Side-chain swaps in a minibinder against a RelE family toxin

The target is a bacterial RelE family toxin, the toxin component of a toxin-antitoxin system.

Target sequence: MPRQPRNEFPGAFFHVMSRGDHKQPVFFDSTHYLKFIEFLSLTIEKYNWICHSYCLMNNHYHILIETPEPNLGLGMHQLNAGYANWFNTFNDKSGHVFQGRYKSVLVQENTHLLELSRYIILNPVEAGVVEKPEDWVWSSCRAMYGMSPSPHWLTTKWLLGCFGQSGQSEYKRFVALRQEGDRSEPDRGLTPH

Starting minibinder: MTKEERFRVMLDAFFAMVNPPMPISEAKKGYDYLKKFGEEIGAKELVKELDEKYNEYLKEKLK

Backbone model:
């Protein structure tokens, strides 16, 4: 399978997204979400990734990944191919599950990582499937808020450390301010400071 | 990762997620899959933990 360079270098941070072929659902129910989480954790362990944020929507997902080794493409191939093979076998389907190659954006400034994390967990609110981000269980939101244990494959301490001792409550406030104040312009379209 | 470690990942994710507004019908789908998975790999202690935690979840939902 051919691979194109994606500005991969040691320690890079990426916002990564994959979408269902023809925008079709890739997660039908809790079983599908759990299985993807299993494949994500396998990939994180195998490729020594650091996952800072995630959100699984019914027809796409977002992850914020730090790559200590320059291996984003290798890991993304394993993640998407592994899940797709399981998906097709489990659902008695064939053909492509994901549309083409994953999309990735190199995050060039660490100051943008908090805003990107907020953008990622607000996806279910922007899509209208929940009113509050913590009501969407298939994201890093609840772990970031201290409402659930953080899974071992998810790293919350780096982003929360930006807020000091009250990191979870300050992050929750940071997210809430975006919901109240700036709904007309998505974080994704900006690289603000 | 061993099959038991993979089961642990899914089990922990499941119970981190069923305490919120997830409908019982969705929780049952996850439970049924995990139960079958755990039985197929012979993870008897983890299946026992799954059953105990799921029964606790059902008791809380039905209060």
């Amino acid at each position: 399978m051919p691979r194109q360079p994606r500005n991969e270098f040691p320690g890079a941070f990426f916002h990564v997204m994959s979408r269902g072929d023809h925008k079709q659902p890739v997660f039908f129910d809790s079983t599908h979400y759990l299985k993807f989480i299993e494949f994500l954790s396998l990939t994180i362990e195998k490729y020594n990734w650091i996952c800072h944020s995630y959100c699984l929507m019914n027809n796409h997902y977002h992850i914020l990944i730090e790559t200590p080794e320059p291996n984003l493409g290798l890991g993304m191939h394993q993640l998407n191919a592994g899940y797709a093979n399981w998906f097709n076998t489990f659902n008695d389907k064939s053909g492509h599950v994901f549309q083409g190659r994953y999309k990735s954006v190199l995050v060039q400034e660490n100051t943008h990582l908090l805003e990107l994390s907020r953008y990622i967990i607000l996806n279910p609110v922007e899509a209208g499937v929940v009113e509050k981000p913590e009501d969407w269980v298939w994201s890093s939101c609840r772990a970031m808020y201290g409402m659930s244990p953080s899974p071992h494959w998810l790293t919350t301490k780096w982003l929360l450390g930006c807020f000091g001792q009250s990191g979870q409550s300050e992050y929750k406030r940071f997210v809430a301010l975006r919901q109240e104040g700036d709904r007309s312009e998505p974080d994704r379209g900006l690289t603000p400071h | 990762m061993t099959k038991e470690e993979r089961f642990r990942v899914m089990l922990d994710a499941f119970f981190a997620m069923v305490n919120p507004p997830m409908p019982i019908s969705e929780a049952k789908k996850g439970y049924d899959y995990l139960k079958k998975f755990g039985e197929e790999i012979g993870a008897k202690e983890l299946v026992k933990e799954l059953d105990e935690k799921y029964n606790e979840y059902l008791k809380e939902k039905l209060k």

All structures and binding effects described here are inferred by computation rather than observed in experiments.

The first trial is L34F, and relative to the starting design, predicted binding deteriorates sharply. Binder Leu34, in helix 2, rests against the target's own Leu34. With phenylalanine there, the complex cannot be modelled reliably, so crowding by the larger ring is only a possible explanation. The starting design remains the template, the best design so far and the one on which the next swap is made.

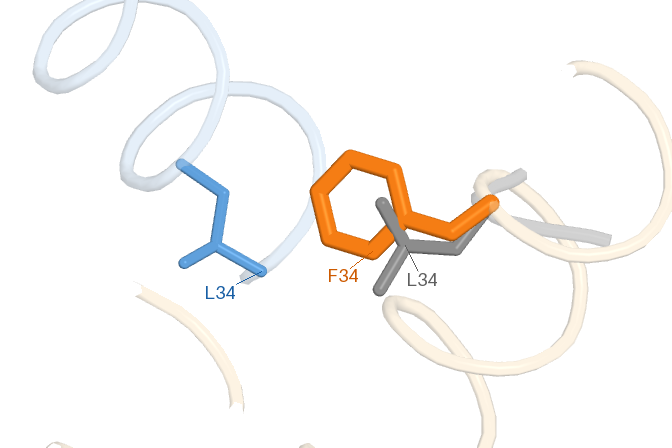
L34F beside target Leu34, with the old side chain in gray, the new one in orange and the target in blue. Only one of the repeated predictions is pictured each time, with dashes for its possible hydrogen bonds; the description keeps to bonds found in a majority of the models.

The N19E variant's predicted affinity increases greatly. Binder Asn19, in the loop after helix 1, has no stable partner on the target, whereas glutamate forms a salt bridge with target Arg142. This pairing of opposite charges appears to outweigh the loss of contact between binder Pro20 and target Val137. The variant becomes the template.

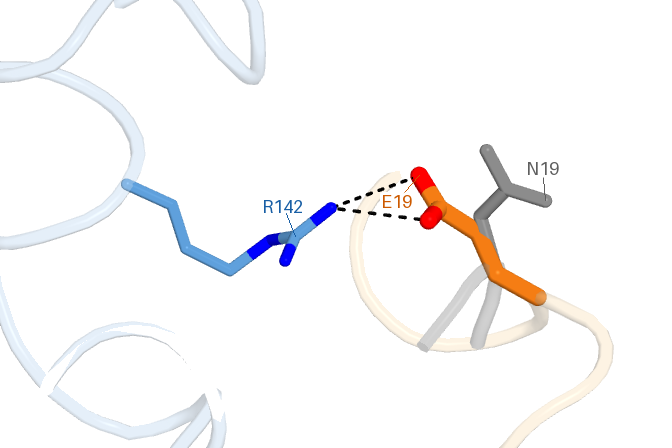
N19E with target Arg142.

Against the new template, Y33F likely loses on binding by a wide margin. Tyr33, in binder helix 2, lies against target Thr31, Lys35, Trp86 and Phe90 and hydrogen-bonds to Lys35 and Trp86. Phenylalanine keeps only the Thr31 contact. Since the two side chains differ by just a hydroxyl, that group probably both supplies the polar bonds and holds the ring in position. Tyrosine stays.

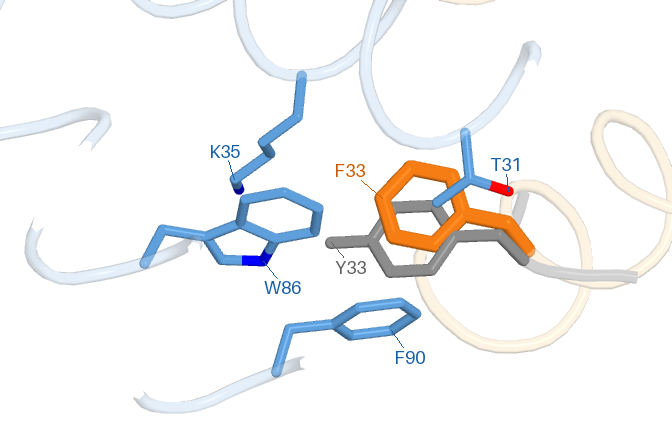
Y33F among target Thr31, Lys35, Trp86 and Phe90.

When it comes to M17A, modelled binding gets better. Met17, in binder helix 1, touches target Ser30, Val137 and Trp138, and alanine retains the latter two. Meanwhile binder Met22 gains contact with target Trp138, and binder Glu26 with target Ser30. Trimming the long side chain may let these neighbours settle closer to the target. The swap joins N19E in the template.

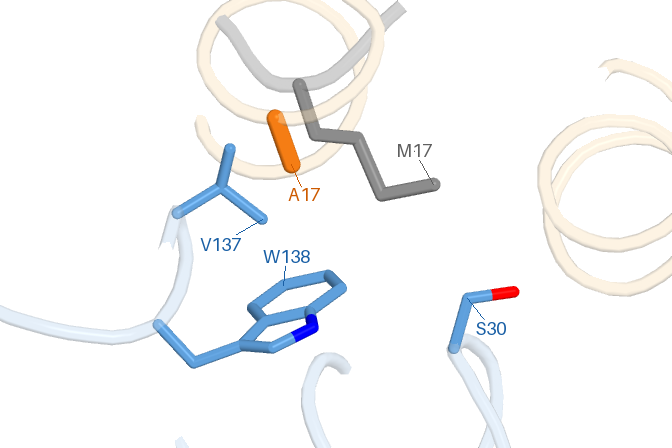
M17A with target Ser30, Val137 and Trp138.

The next trial is F14L, and predicted binding persists essentially unchanged. Either side chain at this helix 1 position meets target Leu34, suggesting that the contact does not require a ring. Binder Glu26 no longer packs against target Ser30, nor binder Leu34 against target Leu34, at no evident cost. The template keeps Phe14.

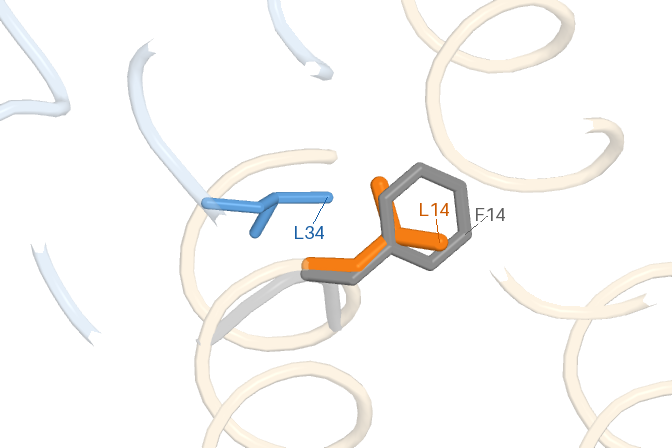
F14L beside target Leu34.

The A16N variant's computed affinity is roughly maintained. Ala16, in binder helix 1, only grazes target Arg142 and Ser148. The longer asparagine makes fuller contact with Ser148, but this seems to add little, and the swap is not carried forward.

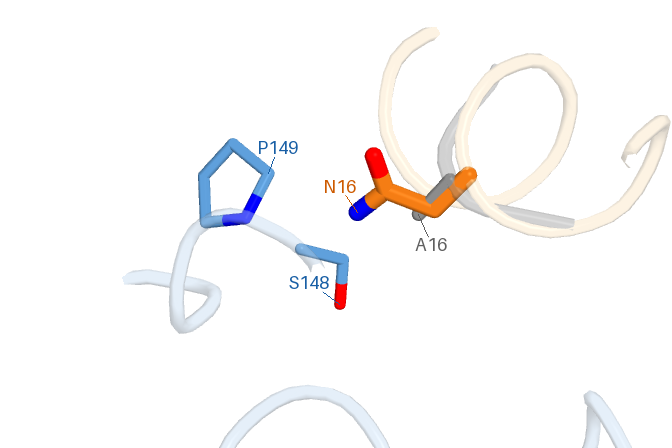
A16N near target Ser148 and Pro149.

Against the template, F37Y likely ties on binding. Phe37, in binder helix 2, makes only glancing contact with target Lys35 and Glu38, and so does tyrosine. The added hydroxyl gains no hydrogen bond to either charged residue, and the template is unchanged.

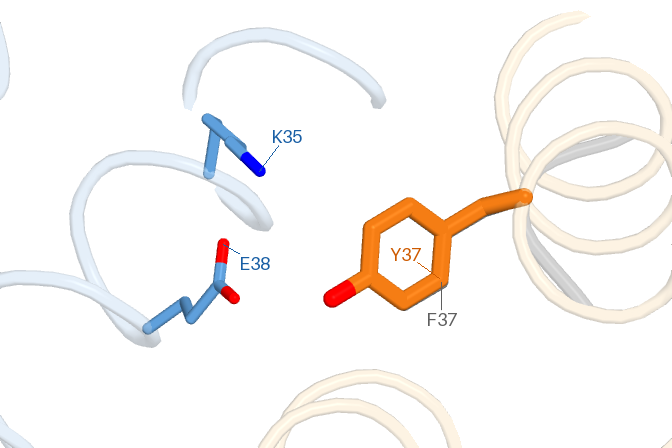
F37Y near target Lys35 and Glu38.

With G30A, predicted binding stays about where it was. Gly30, in binder helix 2, hydrogen-bonds through its backbone to target Ser30. Alanine lacks that bond and just brushes target Ser30, Thr31 and Leu34. Binder Glu26 also loses its backbone bond and packing with target Ser30, and binder Met22 leaves target Trp138. The contacts do not explain why these losses cost so little. Glycine is retained.

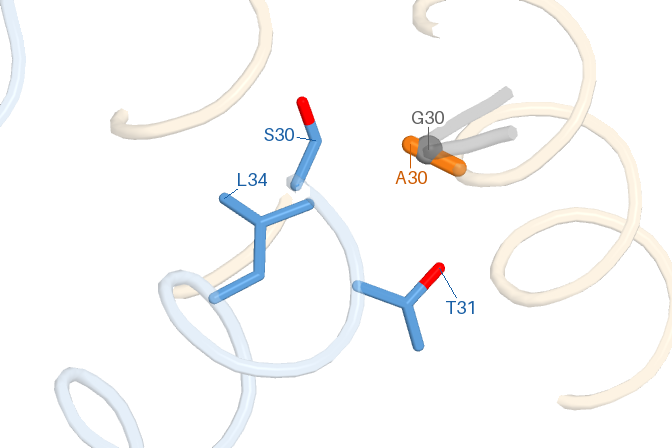
G30A with target Ser30, Thr31 and Leu34.

In the R6H trial, modelled binding deteriorates relative to the template. Arg6, in binder helix 1, lies along target Glu38 and Leu42 and forms a salt bridge with Glu38, although it is also near the like charge of target Lys35. Histidine preserves the packing and avoids that repulsion, but offers Glu38 a hydrogen bond in place of the salt bridge. The charge pair is apparently worth more than the repulsion costs, and arginine stays.

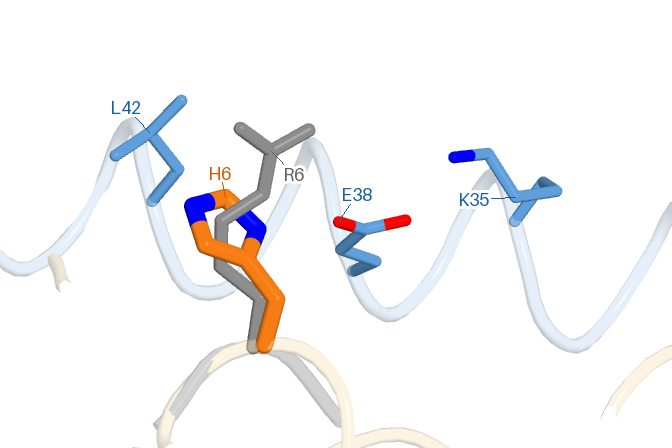
R6H with target Lys35, Glu38 and Leu42.

The K29Y variant's expected affinity is about the same as the template's. Lys29, in binder helix 2, leans on target Asp29 and makes a backbone hydrogen bond to target Thr31. Tyrosine reproduces both interactions, which suggests that neither depends on the positive charge. The swap is not adopted.

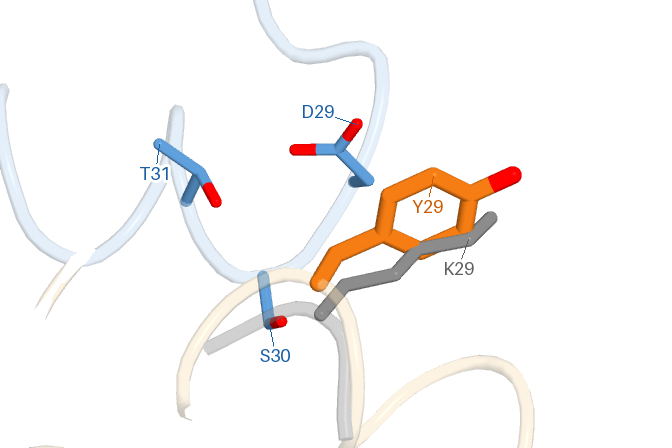
K29Y with target Asp29, Ser30 and Thr31.

F14W likely ties with the template on binding. Tryptophan contacts target Leu34 as phenylalanine does, while packing lapses between binder Met22 and target Trp138 and between binder Glu26 and target Ser30. Together with F14L, this suggests that the position accepts hydrophobic side chains of quite different sizes. The binder keeps Phe14.

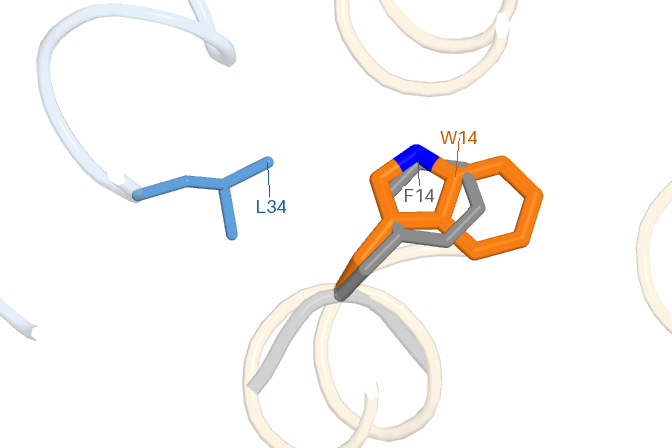
F14W beside target Leu34.

When it comes to A13R, predicted binding gets much worse. Ala13, in binder helix 1, sets its methyl group against target Ile37. The arginine variant yields no dependable model of the complex, so its contacts are unknown, but a long, charged side chain plausibly fits poorly into a close hydrophobic contact. Alanine stays.

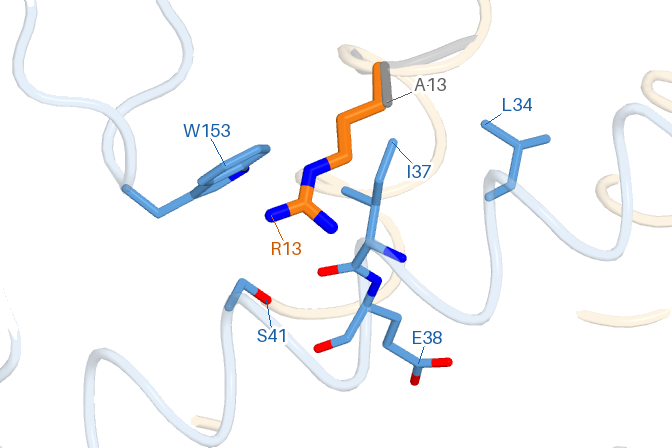
A13R laid onto the template's pose, with target Leu34, Ile37, Glu38, Ser41 and Trp153.

For E26L, computed binding deteriorates steeply. Glu26, in binder helix 2, sits against target Asp29 and Ser30, bonding to Ser30 through its own backbone while its side chain hydrogen-bonds to the backbone of that serine. Leucine keeps only the bond from the binder's backbone. The carboxylate probably anchors this part of the helix, and a new contact between binder Pro20 and target Arg142 does not compensate. The swap is discarded.

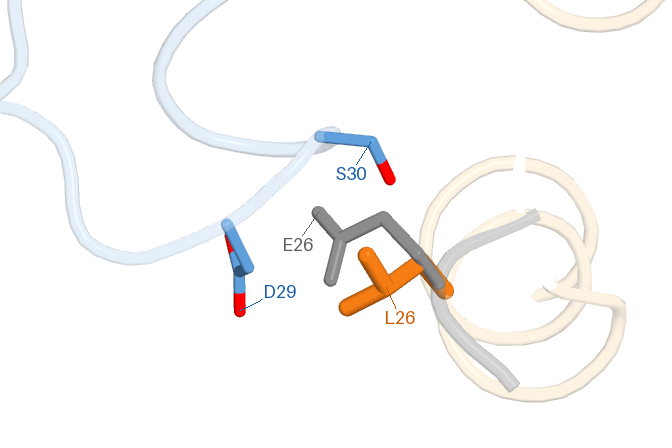
E26L with target Asp29 and Ser30.

The V9N variant's predicted affinity decreases. Val9, in binder helix 1, nestles against target Ile37 and Ser41. Asparagine still touches Ser41 and adds hydrogen bonds to target Ser41 and His152, but it loses Ile37, and binder Met22 loses target Trp138. The new bonds may not repay the lost hydrophobic contact and the cost of stripping water from an amide. Valine is kept.

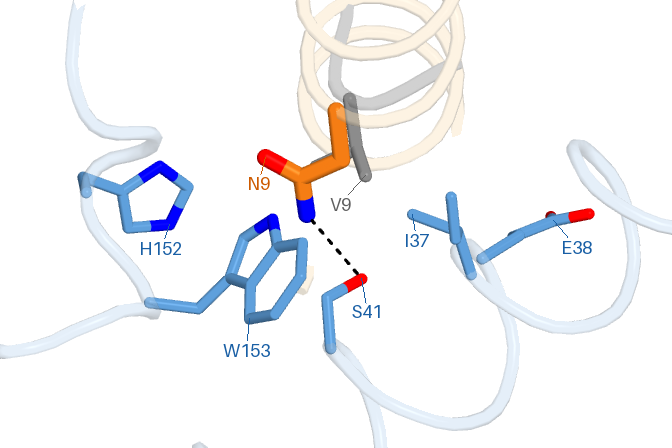
V9N with target Ile37, Glu38, Ser41, His152 and Trp153.

Against the template, G30L likely loses heavily on binding. Leucine presses against target Ser30, Thr31 and Leu34 but lacks glycine's backbone bond. Binder Ala13 gains contact with target Leu34, while binder Met10, Phe14 and Met22 part from target Lys35, Leu34 and Trp138, respectively. Because alanine loses the same backbone bond with little effect, the likelier cause is that leucine's bulk shifts the binder on the target. The template stands.

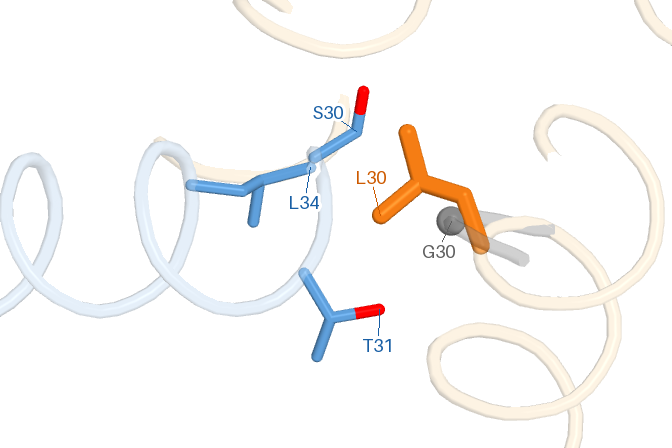
G30L with target Ser30, Thr31 and Leu34.

The best design overall is N19E/M17A, which has a confidently modelled interface and is predicted to bind far better than the starting design.

Final sequence: MTKEERFRVMLDAFFAAVEPPMPISEAKKGYDYLKKFGEEIGAKELVKELDEKYNEYLKEKLK

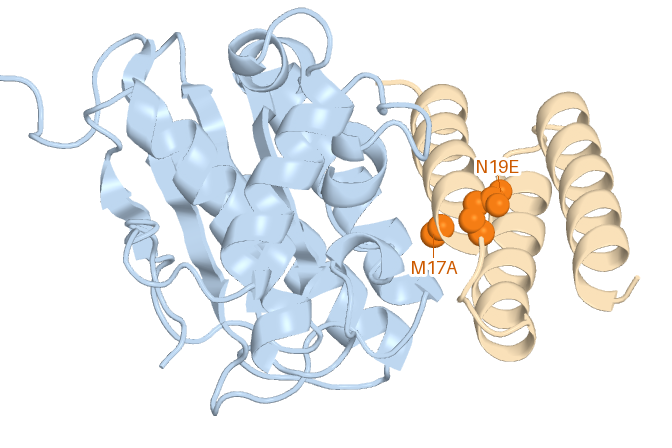
The final complex, with the target in pale blue, the binder in pale orange and the side chains changed by N19E/M17A as orange spheres.

For this target, the predictions favor a binder with well-placed polar groups around its hydrophobic contacts. They favor glutamate at binder position 19 beside target Arg142, a pair modelled as a salt bridge when introduced, though only as a packing contact in the final design. They also favor keeping binder Arg6 paired with target Glu38, binder Glu26 bonded to the backbone of target Ser30, and binder Tyr33 with its hydroxyl available to target Lys35 and Trp86.

On the hydrophobic side, the predictions favor compact nonpolar residues: binder Val9 and Ala13 against target Ile37, and binder Ala17 against target Val137 and Trp138. Binder position 30 is best kept as small as glycine or alanine, and position 34 as leucine rather than phenylalanine. Position 14 accepts each hydrophobic side chain tried, and positions 16, 29 and 37 tolerate their swaps without gain. The predictions disfavor removing the polar anchors, making position 9 polar, and adding much bulk at positions 13, 30 or 34, even where a new side chain makes additional contacts of its own.